# A helical minibinder against a SycD/LcrH chaperone

The starting design is a 78-residue minibinder that rests three helices on a bacterial SycD/LcrH family type III secretion system chaperone.

Target sequence: MATEPSEFSMDDYKDIVETFLTKGGTLADIRGLSAEDMDVIYSMAFNLYNHGKYKDAEDVFKFLCFMDHMERKFLMGLAACRQMQKNYEGAVQAYSLAAVYDIEDPKAHLHAGDCFLALERYAEAESALAAAIHWAGDKPENKESKDRAQSLLDLLQRKPNEEEKQGV

Starting binder: DFQKLMKENLAAAEASKGKYPKKAKRLRFTTILITVVNIVGAGDDSEEVQAAVKYVNEKLMAEIDKILKAIENGEPDN

Folding the sequences together gives this model.
């Protein structure tokens, strides 16, 4: 019996629907996959990603998302894999749902903004980058994300920065 | 456009959670699940996977519609 992360059958889809409609849980719960099991698989996907194996990493993140549809970091990983493969539409879809799970984390908004810029969807990029800046607030852990979102927003709006005003 | 539907159903869940906390929770959870399945399945051109995604869409959209109708009709939260 195949347990490979990259392929799901009609029976798998029926199982997730029937489990949800009857119990409200995840497929991982009924398949007996512990949080530790899922973390090992997550580490494998992350390692594939770090070695530039984005398609293989994506297939593992798809499995993780399907097994536990409530785990935000799996969606973030899936989105990142798609972004690195220049599947910006597929990446935006995953980042947008990840933002629903935790609207206060600026990273999903920033990365969605990056993807919208690549798609030349500039109004949506502006909105996403503004959201990243807003939710980043003044928290030190968010400074890198905020600075990047601000730099991209400034470029998108063609605002001169203070160091360049005299040269414009 | 499943992202527009996601946003509408999540907004309905948020608006309903004060009076219908159980229905709102189920609406949110169902909306998240159908959205994840569509995100995962969209990258697969297999006829079997696309038929499976269609099956999931039909079942979970019916559940969403059932919940929304129950809220609209003022049915008690169980």
């Amino acid at each position: 019996m195949a347990t490979e992360p990259s392929e799901f059958s009609m029976d798998d889809y029926k199982d997730i629907v029937e489990t949800f409609l009857t119990k409200g849980g995840t497929l991982a719960d009924i398949r007996g996959l512990s949080a530790e099991d899922m973390d090992v698989i997550y580490s494998m996907a992350f390692n594939l990603y770090n070695h530039g194996k984005y398609k293989d990493a994506e297939d593992v993140f798809k499995f993780l998302c399907f097994m536990d549809h409530m785990e935000r970091k799996f969606l973030m990983g899936l989105a990142a894999c798609r972004q690195m493969q220049k599947n910006y539409e597929g990446a935006v879809q995953a980042y947008s749902l990840a933002a629903v799970y935790d609207i206060e984390d600026p990273k999903a908004h920033l990365h969605a903004g990056d993807c919208f810029l690549a798609l030349e969807r500039y109004a949506e990029a502006e909105s996403a980058l503004a959201a990243a800046i807003h939710w980043a607030g003044d928290k030190p852990e968010n400074k890198e994300s905020k600075d990047r979102a601000q730099s991209l927003l400034d470029l998108l709006q063609r605002k001169p920065n203070e160091e360049e005003k005299q040269g414009v | 456009d499943f992202q527009k539907l996601m946003k509408e159903n999540l907004a309905a869940a948020e608006a309903s959670k004060g009076k219908y906390p159980k229905k709102a929770k189920r609406l949110r959870f169902t909306t998240i699940l159908i959205t994840v399945v569509n995100i995962v399945g969209a990258g697969d051109d297999s006829e079997e996977v696309q038929a499976a995604v269609k099956y999931v869409n039909e079942k979970l959209m019916a559940e969403i519609d059932k919940i929304l109708k129950a809220i609209e009709n003022g049915e008690p939260d169980n």

Binder helix 2 occupies the middle of the site, touching target residues including F20, H69 and L97. Helix 1 lies beside target Q93, L97 and V100, while helix 3 follows the largely nonpolar face formed by target M10, Y13, V17 and L21. All structures, and each edit's effect on binding, are computed rather than measured. Every mutant is built on the running best and compared with it.

## The flanking helices and the central patch

What does F2N do in helix 1, where binder F2 leans on target Q93?

Result: Predicted binding is about the same. Asparagine makes no steady target contact, suggesting that the ring contributes little.

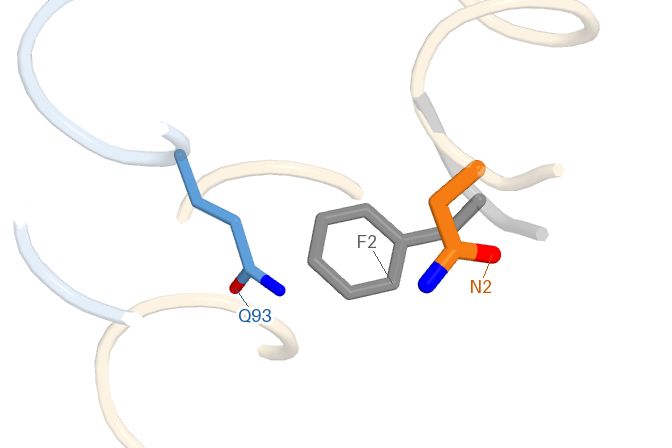
F2N beside target Q93, with the old side chain gray, the new one orange and the target blue. Here and below, any dashes link polar atoms that lie close in one sampled model; only those that persist from model to model count as bonds in the text.

Binder A52 in helix 3 sits against target M10 and Y13. How does A52V fare?

Result: It is expected to reduce affinity. Valine keeps both neighbors, but binder V37 loses target Y13, and binder E48 loses its hydrogen bond to the target M10 backbone. A side chain that branches near the backbone may fit poorly here.

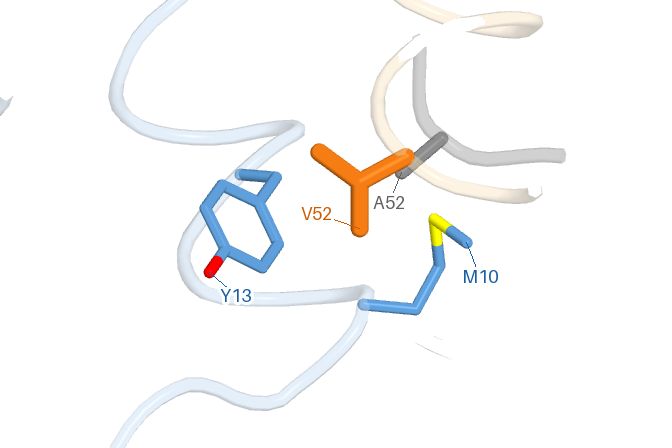
A52V with target M10 and Y13.

What about L33P in helix 2, where leucine nestles among target I16, F20 and H69?

Result: The edit is predicted to destabilize the complex greatly. Proline retains only F20, and binder F29 and T30 lose their target contacts. Lacking a backbone amide hydrogen, proline probably distorts the helix.

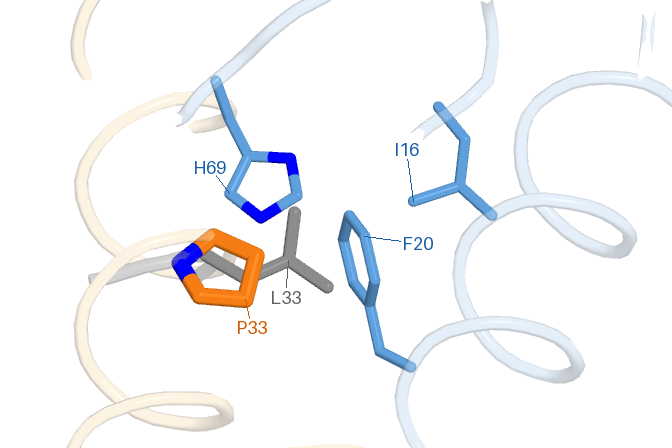
L33P with target I16, F20 and H69.

Binder T30 touches target F20, and binder E63 touches target L21. What follows from T30L+E63K?

Result: The calculation strongly disfavors the pair. Both contacts persist, but binder R26 loses its hydrogen bond to the target L21 backbone, and binder F2 and Y55 lose target Q93 and V17, respectively. Added bulk or reversed charge may shift the fit, though neither edit is tested alone.

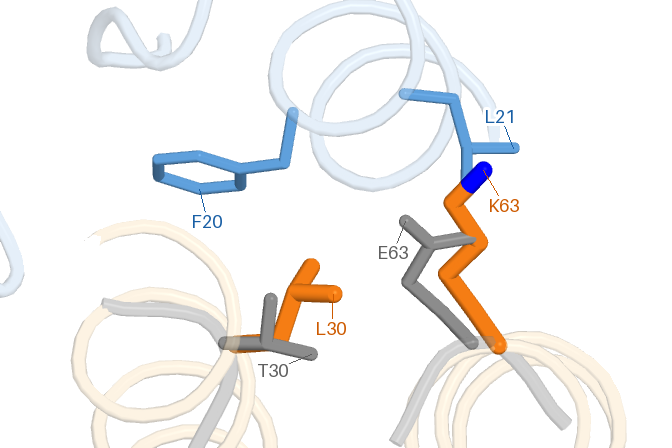
T30L+E63K with target F20 and L21.

Does T35I matter in helix 2, where threonine meets target L97?

Result: Expected affinity hardly moves. Isoleucine also meets L97, so either side chain seems adequate. Binder L60 gains target V17, while binder F2 loses target Q93.

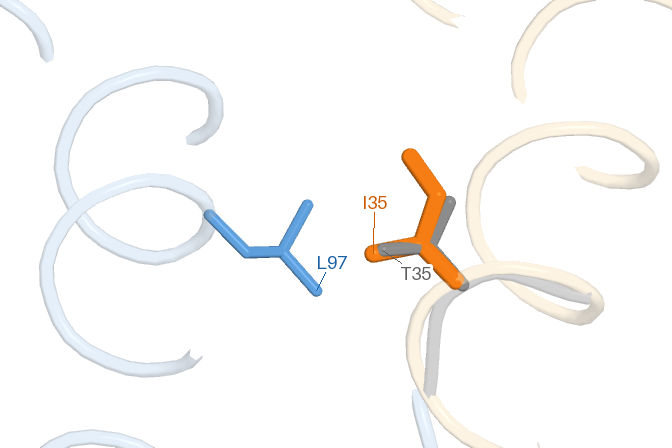
T35I with target L97.

How does A52Q compare with the alanine beside target M10 and Y13?

Result: The calculation rates them about equally, and the start remains the running best. Glutamine keeps both neighbors and hydrogen-bonds to the target F8 backbone. This may offset losses elsewhere, including binder E48's bond to target M10.

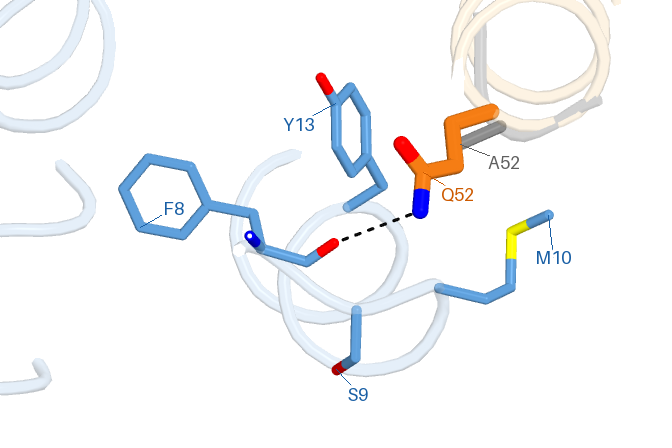
A52Q with target F8, S9, M10 and Y13.

## Around target F20, M70 and V100

Binder L10 in helix 1 touches target V100, while binder F29 in helix 2 spans target F20 and M70. What does L10F+F29K do?

Result: The pair is predicted to boost binding and becomes the running best. Binder F10 keeps V100, and K29 keeps only F20. Binder M6 gains target S96, while binder F2 and I32 lose target Q93 and M70, respectively. The ring may fill space better, or lysine may suit a partly exposed position, but their effects cannot be separated.

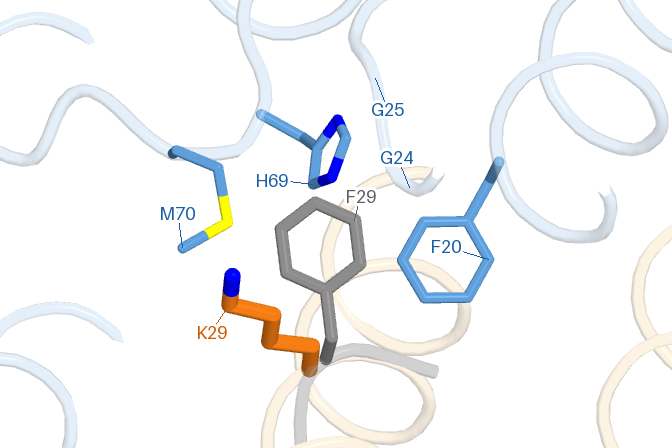
F29K with target F20, H69 and M70.

Binder I32 in helix 2 now rests on target Y101. What happens with I32K?

Result: This mutant is expected to enhance affinity and is carried forward. Lysine still lies against Y101, and binder M6 loses target S96 and L97, so the contacts do not explain the gain. An unbranched side chain may suit the helix better.

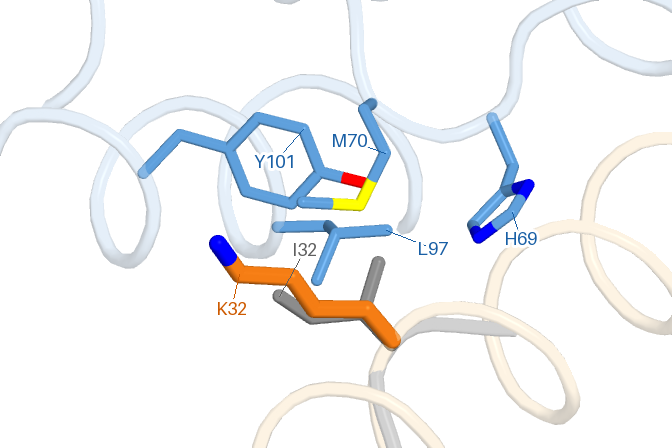
I32K with target H69, M70, L97 and Y101.

In this model, binder R26 only grazes target L21, and binder A51 only grazes target M10. How does R26Q+A51V fare?

Result: Computed binding holds about level. Glutamine brushes target F20 and valine finds no steady partner, suggesting that both positions are peripheral.

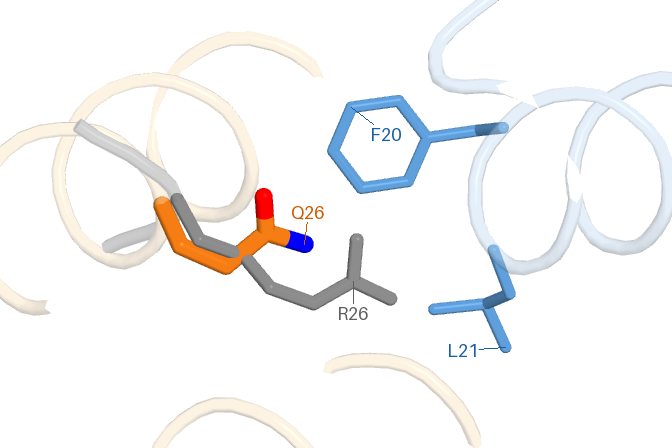
R26Q with target F20 and L21.

## Around target M10, Y13 and F66

What comes of A52G, which removes the binder methyl group lying against target M10 and Y13?

Result: It is predicted to stabilize the complex and joins the running best. Glycine scarcely reaches either residue, but binder V37 gains target F66, and binder E48 meets target S9 and regains its bond to the M10 backbone. Although glycine usually weakens helices, the extra room may let neighboring residues settle against the target.

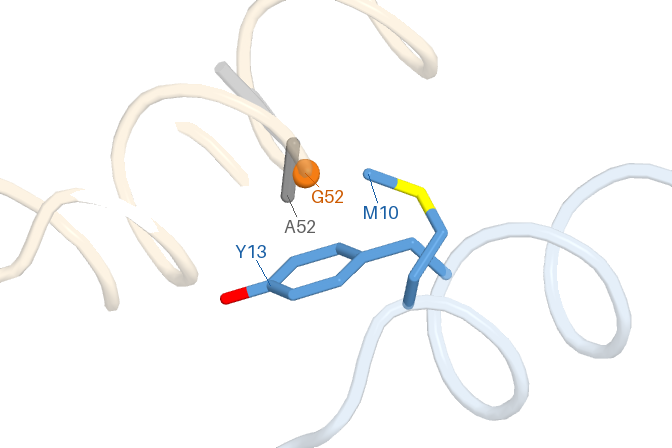
A52G with target M10 and Y13.

Binder V40 in helix 2 contacts target K62. What is the effect of V40I?

Result: Predicted affinity is essentially unchanged. Isoleucine adds target C65 and F66, but binder V37 and E48 lose the contacts they just gained. The gains and losses may cancel.

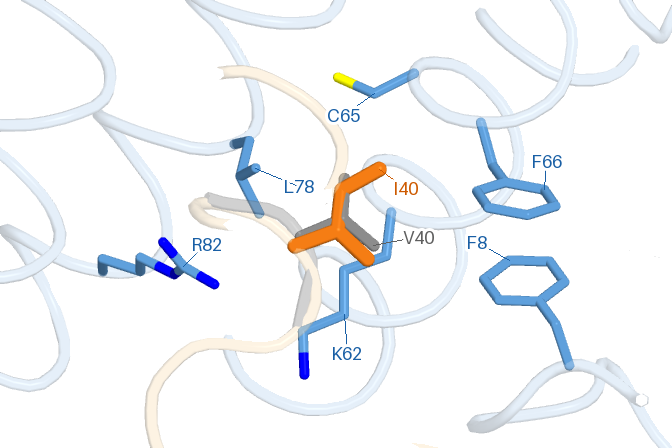
V40I with target K62, C65 and F66.

## The central helix and the rim

Binder L33 still lies among target I16, F20 and H69. How does L33P fare in this background?

Result: It is predicted to diminish binding sharply, and the mutant cannot be placed reliably on the target. Disruption of the central helix is again the likely cause.

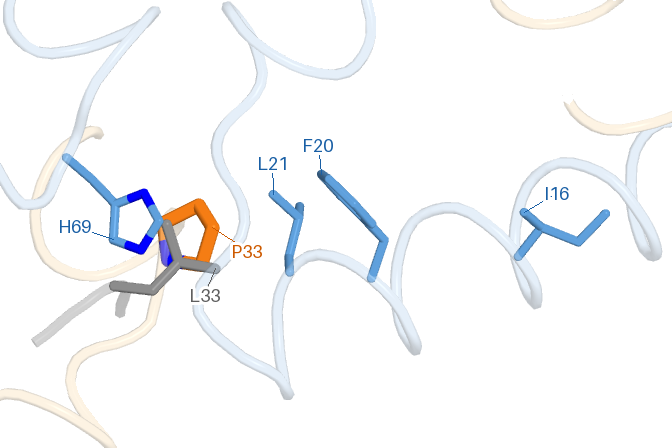
L33P with target I16, F20, L21 and H69.

What does E48R do in helix 3, where glutamate touches target S9 and hydrogen-bonds to the M10 backbone?

Result: The calculation has no clear preference. Arginine only skims target E7, F8, S9 and Y13, so the hydrogen bond appears dispensable and is unlikely to explain the outcomes at binder position 52 by itself.

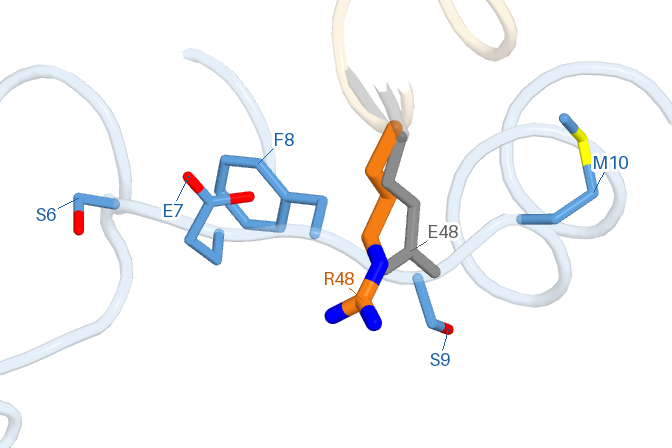
E48R with target E7, F8, S9 and M10.

Binder Q3 meets target Q93, and binder K32 meets target Y101. What about Q3T+K32M?

Result: Little change in affinity is expected. Threonine hardly reaches Q93, methionine keeps Y101 and adds target M70, and binder V36 gains target L75. Position 32 may not need a charge, although the two edits could mask each other.

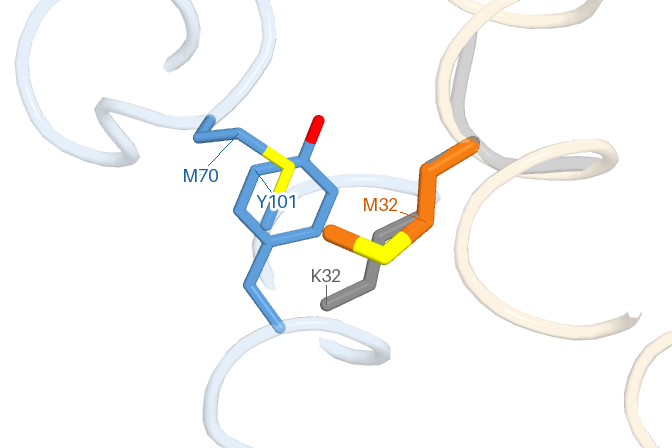
K32M with target M70 and Y101.

In the running best, binder R26 hydrogen-bonds to the target L21 backbone. Does R26E make a difference?

Result: The complex is predicted to be about as stable. Glutamate has no lasting target contact, which suggests that neither the bond nor the positive charge matters much.

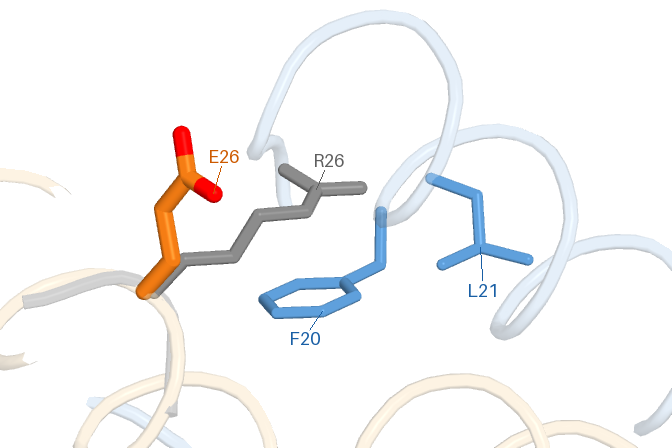
R26E with target F20 and L21.

Binder K29 touches target F20, and binder V37 sits against target Y13 and F66. How does K29M+V37I compare?

Result: The pair is neither favored nor disfavored by the calculation. Those contacts remain, and methionine adds target M70. Both replacements seem to offer comparable nonpolar surface to the aromatic rings.

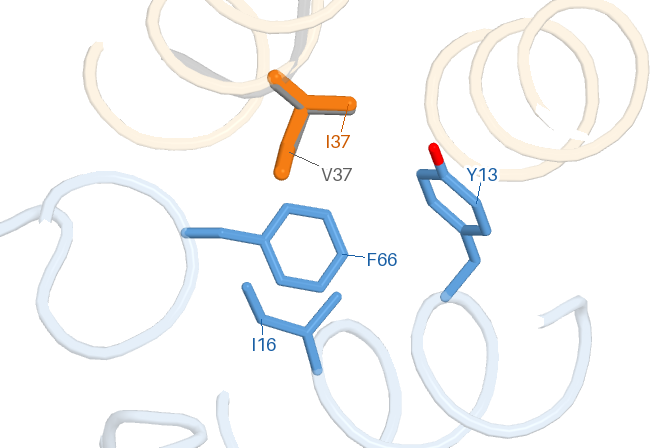
V37I with target Y13, I16 and F66.

## The whole interface

The overall best design carries L10F+F29K+I32K+A52G. The calculation strongly favors it over the start, and its interface is predicted with confidence.

Final binder: DFQKLMKENFAAAEASKGKYPKKAKRLRKTTKLITVVNIVGAGDDSEEVQAGVKYVNEKLMAEIDKILKAIENGEPDN

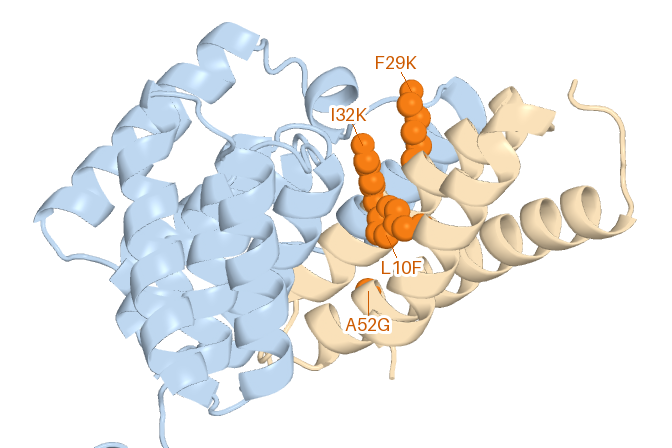
The final complex, with the target pale blue, the binder pale orange and side chains that differ from the start as orange spheres.

The predictions favor an intact helix 2 with a nonpolar face: binder L33 against target I16, F20 and H69, V36 against C65 and H69, V37 against Y13 and F66, and I39 against Q93, A94 and L97. Binder Y55, V56 and L60 cover the target's helical face from M10 to L21. Of these binder positions, only 33 and 37 are varied, so the case for the others rests on modelled contacts.

Around this core, the predictions favor glycine at binder position 52, a long unbranched side chain at 32 against target Y101, and phenylalanine at 10, against target L97 and V100, together with lysine at 29. Binder positions 2, 26 and 48 tolerate change, and extra contacts alone do not ensure better predicted binding. The calculation argues against proline at 33, valine at 52 and the combination T30L+E63K.